# Nanobody mutations against a bacterial GIY-YIG domain-containing protein

Target sequence: MARGGYTYIMTNKAHGVLYIGVTANLAARVLQHRNGTGSTFCKRYGLTCLVLVEPHDDMTLAIARKKALKVWKREWKIRLIEGSNPDWRDLSDLIA

Starting nanobody, numbered sequentially along the chain: EVQLVESGGGLVQAGGSLRLSCVASGIDISKTYMAWYRQPPGNERDWVATIRKSTTSYADSVKGRFTVSRDNAKNTLYLQMNSLEPEDTATYYCWDLAHLIWGQGTLVTVSS

Here is the predicted structure of the unmutated complex.
């Protein structure tokens, strides 16, 4: 894939505070969040755990998905995370 | 270099079964987060199933019909698809989270 995008969710713990982001460079963006330079919100709440990654064919699709997710109820977002990551594992440990 | 190669797609009648394979090189799949996605004609890729260690997860549309598994000795990821329906027609891709890469895809066509 020459170009793509990712919609992702950061948290501080299972069932914790949720941040929804988009990026073309997931590894770099997650590192920014873990170092406190990714967003003021993630820094304020210590959101360093990557719990959902959704790859998309391009950034336009990733952005549209983020916008949709931001208006979802909290319990719907939790169900989405638990669908693919029932243990709320920190997926950033798996990114090379 | 990490590479993923899918195979096993083909034409099958509704109600039938297929097993897809994804052979990996350059990574040890026993330690990674891998997934199957599918792309129906004219649509974006949809998540199908995920495996990490012994934990597996499935999209609601395939639960009970599809099973993801792996053979660590062959470094190969599998998707067993049973009770196939025309709506399962898609190009199926494996995906490696660690390196953010896809295979080339394998086409599954389910005829009525």
């Amino acid at each position: 894939m020459a170009r793509g995008g990712y919609t992702y969710i950061m948290t501080n713990k299972a069932h914790g505070v949720l941040y929804i982001g988009v990026t073309a460079n997931l590894a770099a963006r997650v590192l920014q969040h873990r170092n406190g330079t990714g967003s003021t919100f993630c820094k304020r709440y210590g959101l360093t755990c990557l719990v959902l990654v959704e790859p998309h064919d391009d950034m336009t699709l990733a952005i549209a998905r983020k916008k949709a997710l931001k208006v979802w109820k909290r319990e719907w977002k939790i169900r989405l995370i638990e669908g693919s990551n029932p243990d709320w594992r920190d997926l950033s440990d798996l990114i090379a | 270099e990490v590479q993923l190669v899918e195979s096993g797609g083909g034409l099958v009648q509704a109600g039938g079964s297929l097993r897809l394979s994804c052979v990996a090189s350059g990574i040890d799949i026993s330690k990674t987060y891998m997934a199957w996605y599918r792309q129906p004609p004219g649509n974006e890729r949809d998540w199908v199933a995920t495996i990490r260690k012994s934990t597996t997860s499935y999209a609601d549309s395939v639960k009970g019909r599809f099973t993801v598994s792996r053979d660590n000795a062959k470094n190969t990821l599998y998707l067993q698809m049973n009770s196939l329906e025309p709506e399962d027609t898609a190009t199926y891709y494996c995906w490696d989270l660690a390196h953010l890469i896809w295979g080339q895809g394998t086409l599954v066509t389910v005829s009525s």

Every structure here, and every gain, loss or tie in binding, is computed rather than measured.

## CDR3 and the surface around target Val53 and Leu94

The S57T+L97Y+L100R mutant is compared with the parent sequence, at this point the starting nanobody, and its predicted binding is worse. In CDR3, Leu97 lies against target Val53, Leu91, Leu94 and Ile95, whereas tyrosine keeps only Val53. Arg100 gives up the leucine's contact with target Leu26. New hydrogen bonds to the target backbone, from Arg100 to Ala96 and from CDR2 Thr57 to Ser84, apparently fail to repay the lost hydrophobic packing.

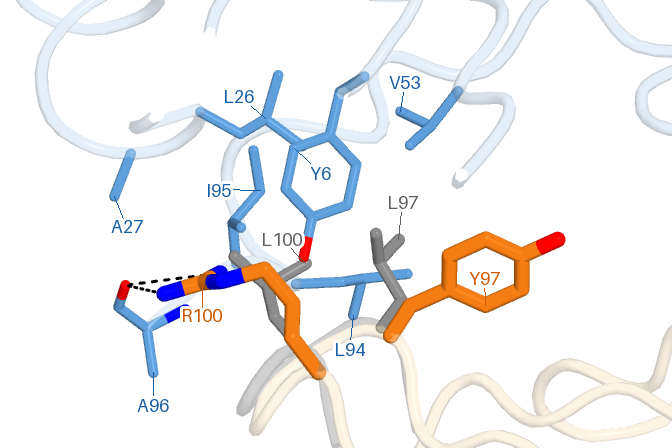
L97Y and L100R near target Tyr6, Leu26, Val53 and Leu94, with old side chains gray, new ones orange and target residues blue. Dashes in these pictures mark polar contacts in a single prediction; only those that persist from model to model count as bonds in the text.

Introduced into the parent sequence, T50S+L97I is predicted to loosen binding. CDR2 position 50 only grazes target Ser84 as either residue. Ile97 retains most of the leucine's partners but loses target Ile95, so shape may matter here as well as hydrophobicity.

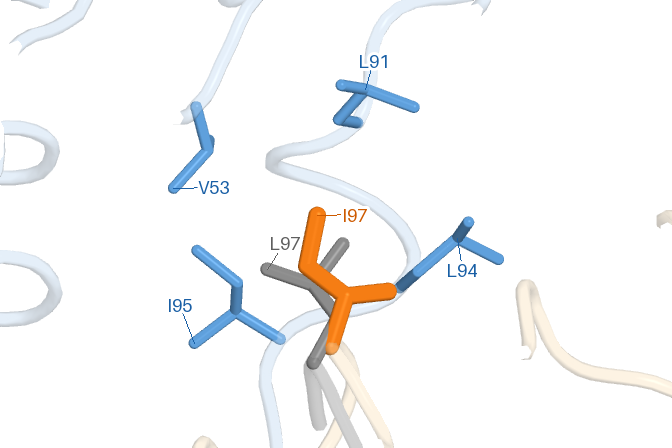
L97I beside target Val53, Leu91, Leu94 and Ile95.

Relative to the parent sequence, Y33I+T50S probably binds worse in the model. CDR1 Tyr33 spans target Leu91 and Leu94, while isoleucine reaches only Leu94, and Ser50 has no stable partner. Binder Ser57 and Leu97 also lose target Ser84 and Ile95, respectively.

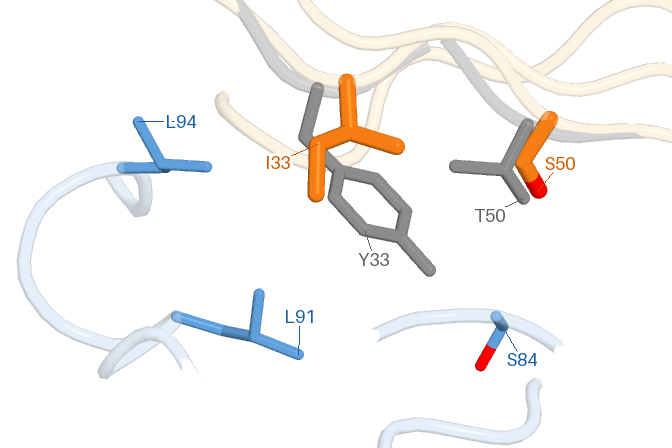
Y33I and T50S with target Ser84, Leu91 and Leu94.

Judged against the parent sequence, W95Y confers greatly diminished predicted binding. CDR3 Trp95 covers Val53 and Pro55 on a target strand, and with tyrosine the complex cannot be modelled reliably. This single mutation suggests that the site needs the broad indole surface.

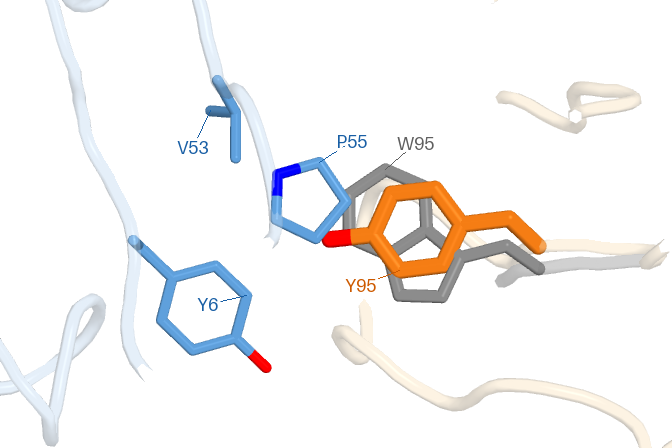
W95Y near target Tyr6, Val53 and Pro55.

K31R+Y33M+A98F vs. the parent sequence: far weaker by prediction. No dependable binding mode emerges. In the parent, CDR1 Lys31 brushes target Leu94, Tyr33 meets the target leucines, and CDR3 Ala98 forms a main-chain hydrogen bond with the target's terminal Ala96. A phenyl ring could crowd that pairing, but the three effects cannot be separated.

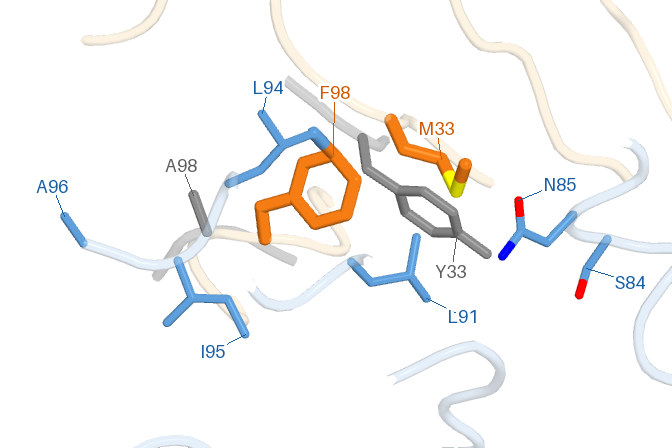
A98F and Y33M near target Leu91, Leu94, Ile95 and Ala96.

The Y58L+W95F+A98L mutant is assessed against the parent sequence, and its computed binding is far worse. Its position on the target is again uncertain. CDR2 Tyr58 has only marginal contact with target Gly83, so the likelier causes are the smaller ring at binder position 95, echoing W95Y, and the added bulk at 98.

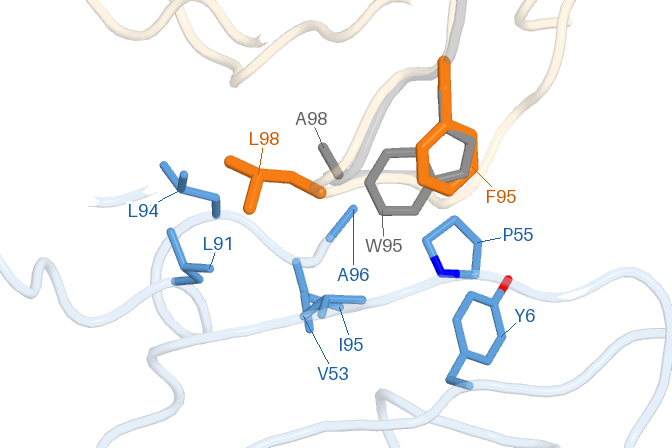
A98L and W95F laid onto the earlier design's pose, near target Val53, Pro55, Leu94 and Ala96.

## CDR2 and the target's Gly83 to Arg89 stretch

Engineered into the parent sequence, T56L is expected to preserve binding. Neither threonine nor leucine at this CDR2 position holds a lasting contact with the target, which fits the neutral result. The mutation is not kept.

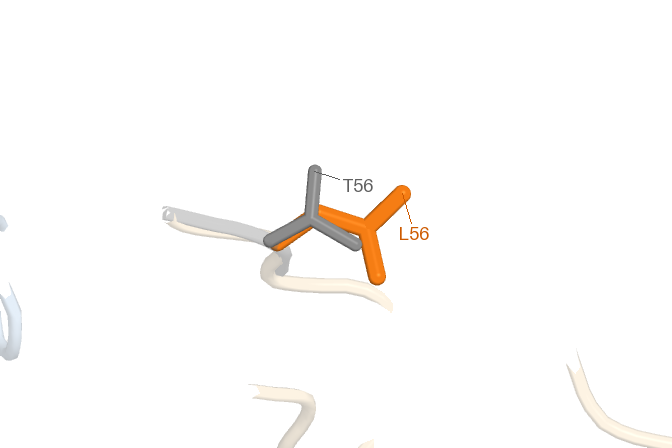
T56L, with no target residue close enough to be drawn.

Relative to the parent sequence, Y58F is modelled as binding about the same. Either ring just skims target Gly83, so the hydroxyl seems dispensable. Binder Arg52 loses touch with target Leu94 at no evident cost. The parent sequence stays unchanged.

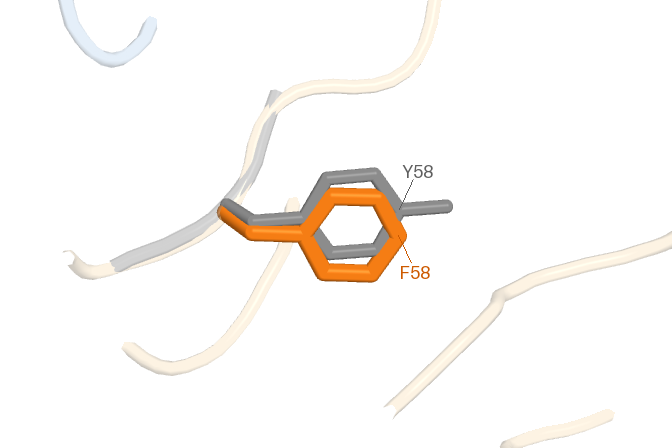
Y58F, with no target residue near enough to show.

Judged against the parent sequence, R52V+A98M confers much poorer predicted binding. CDR2 Arg52 rests against target Leu94 but also sits near the positive charge of target Arg89. Valine would remove that repulsion, yet the mutant yields no trustworthy complex. As in the earlier mutants that could not be placed with a change at 98, a large side chain replaces binder Ala98, making methionine a suspect.

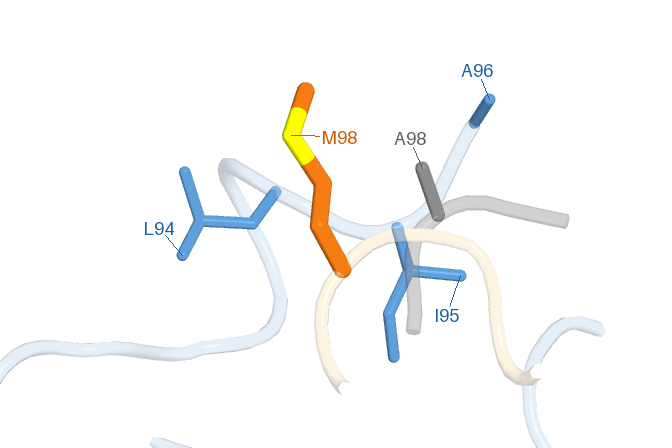
A98M beside target Leu94, Ile95 and Ala96.

T50S vs. the parent sequence: stronger by prediction. The faint contact with target Ser84 disappears, binder Tyr33 loses target Leu94, and framework Glu44 approaches the like-charged target Asp57. These contacts do not explain the gain. The result does point to L97I and Y33I as the liabilities in the earlier pairs containing T50S. This mutant becomes the parent sequence.

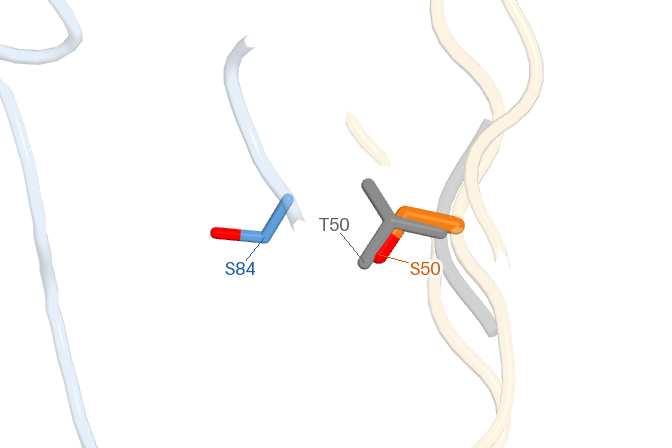
T50S beside target Ser84.

The R52G mutant is weighed against the new parent sequence, and its predicted binding is far worse. Despite the charge conflict, binder Arg52 here leans on both target Arg89 and Leu94, while glycine engages nothing. Framework Glu44 also loses its packing with target His56 and its hydrogen bond to the Asp57 backbone. Lost side-chain contact, perhaps with a more flexible CDR2, seems to outweigh any relief from repulsion.

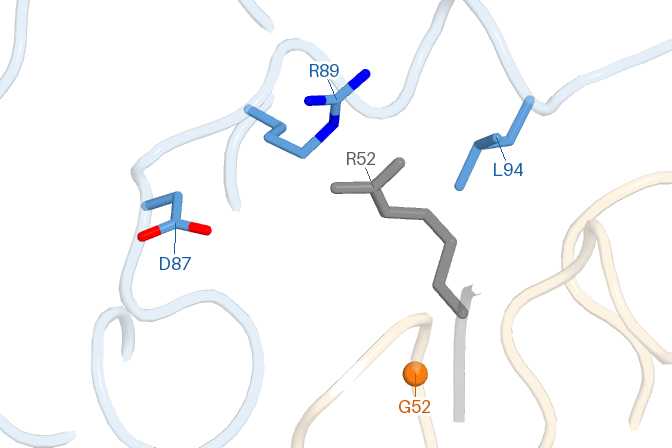
R52G near target Asp87, Arg89 and Leu94.

## The three CDRs around the target's C-terminus

Built into the parent sequence, R52M+L97A+L100Y is predicted to loosen binding severely. The model finds no convincing arrangement, so Met52 cannot be judged. Alanine is probably too short to fill Leu97's hydrophobic site, and tyrosine may fit poorly where Leu100 meets target Tyr6 and Leu26.

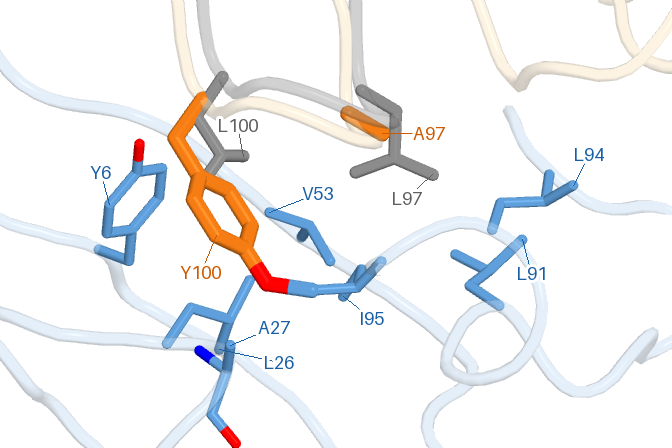
L100Y and L97A among target Tyr6, Leu26, Val53, Leu91, Leu94 and Ile95.

Relative to the parent sequence, T56L+H99Y is expected to bind better. Leu56 still has no steady partner, and CDR3 Tyr99 lies against target Ala96, as histidine does. Because T56L alone is neutral in the starting nanobody, H99Y is the likelier contributor, perhaps by offering a larger ring. Binder Glu44 also sheds both its hydrogen bond and its charge conflict with target Asp57. Both mutations carry forward.

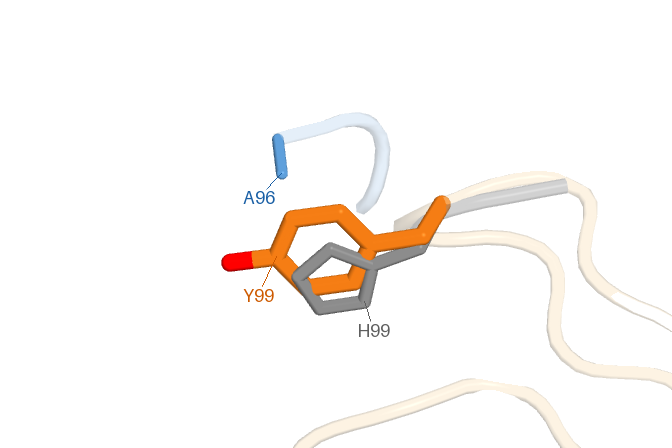
H99Y beside target Ala96.

Judged against the updated parent sequence, Y33L+A98S+L100A confers essentially no change in predicted binding. Ser98 keeps the main-chain bond to target Ala96 and adds a hydrogen bond to the backbone of target Leu94. Against that, Leu33 only grazes the target leucines, giving up the tyrosine's packing on Leu91 and the hydrogen bond it makes in this parent to the target Ser84 backbone. Ala100 loses target Leu26, while binder Trp95 and Leu97 lose Val53 and Ile95, respectively. Gains and losses may cancel, and the set is not kept.

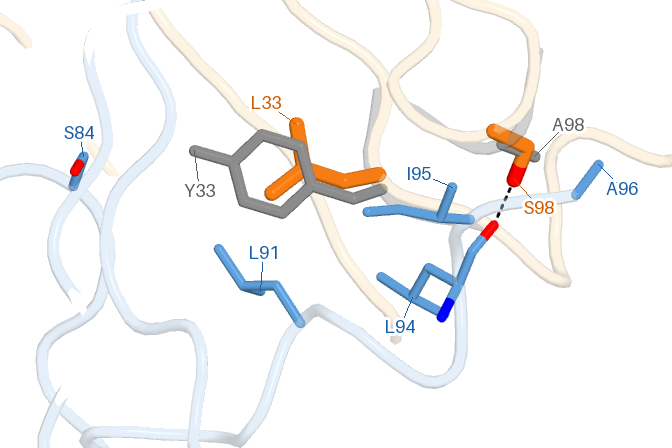
A98S and Y33L near target Ser84, Leu91, Leu94 and Ala96.

Y33L+R52V+A98S vs. the parent sequence: stronger in the model. Leu33 and Ser98 behave as in the previous mutant, and Leu97 again loses target Ile95, but Leu100 is retained. Val52 gives up target Leu94 yet stays against target Arg89 without a competing charge, a contact glycine cannot supply. The advantage over the previous mutant could come from Val52, Leu100 or both. Valine's acceptance here also strengthens the suspicion of A98M in the earlier pair. All three mutations join the parent sequence.

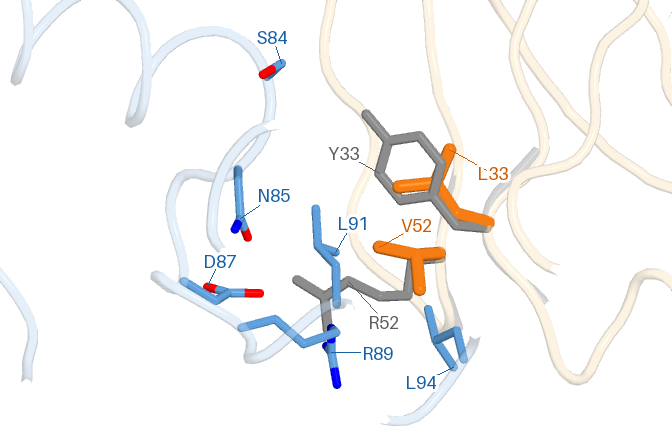
R52V and Y33L near target Ser84, Arg89, Leu91 and Leu94.

The K31V+T32W+S98E mutant is tested against this parent sequence, and its computed binding is far worse. CDR1 positions 31 and 32 only brush target Leu94, before and after. Glu98 contacts target Leu94 and Ala96 and keeps the main-chain bond, but loses serine's hydrogen bond to Leu94. Binder Leu97 regains target Ile95. These modest shifts do not fully explain the drop; an acidic side chain near the target's terminal carboxylate, or a bulky Trp32 disturbing CDR1, may contribute.

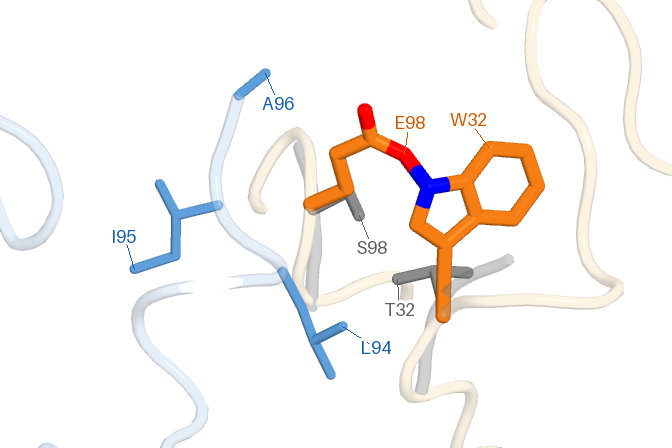
S98E and T32W near target Leu94, Ile95 and Ala96.

## The whole interface

The best design carries Y33L+T50S+R52V+T56L+A98S+H99Y. It is predicted to bind far better than the starting nanobody, with a confidently modelled interface.

Its sequence: EVQLVESGGGLVQAGGSLRLSCVASGIDISKTLMAWYRQPPGNERDWVASIVKSTLSYADSVKGRFTVSRDNAKNTLYLQMNSLEPEDTATYYCWDLSYLIWGQGTLVTVSS

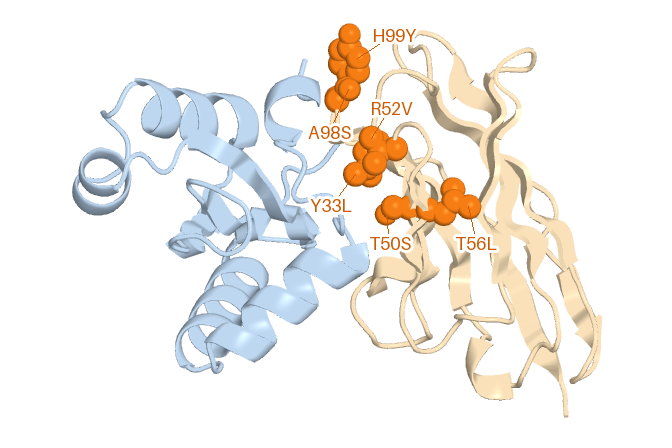
The final complex, with the target pale blue, the binder pale orange and side chains that differ from the start as orange spheres.

The predictions favor a hydrophobic CDR3: Trp95 over target Val53 and Pro55, Leu97 against Val53, Leu91 and Leu94, and Leu100 against Tyr6 and Leu26. At the target's C-terminus, they favor a small residue at binder position 98, such as a serine that hydrogen bonds to the backbone, followed by Tyr99 against Ala96.

In CDR2, the preferred combination has serine at 50 and an uncharged valine at 52 facing target Arg89, while positions 56 and 58 accept some change. CDR1 Leu33 is tolerated in combination, despite little contact. Framework Tyr37 and Trp102 on target Pro55, Trp47 on Gly83 and Ser84, and Glu44 on His56 and Leu61 also support the modelled interface, though none is varied.

The predictions argue against smaller rings at binder position 95, glycine at 52, isoleucine at 33 and replacing Leu97. Large or acidic residues at 98 also look unfavorable, although they appear only alongside other mutations.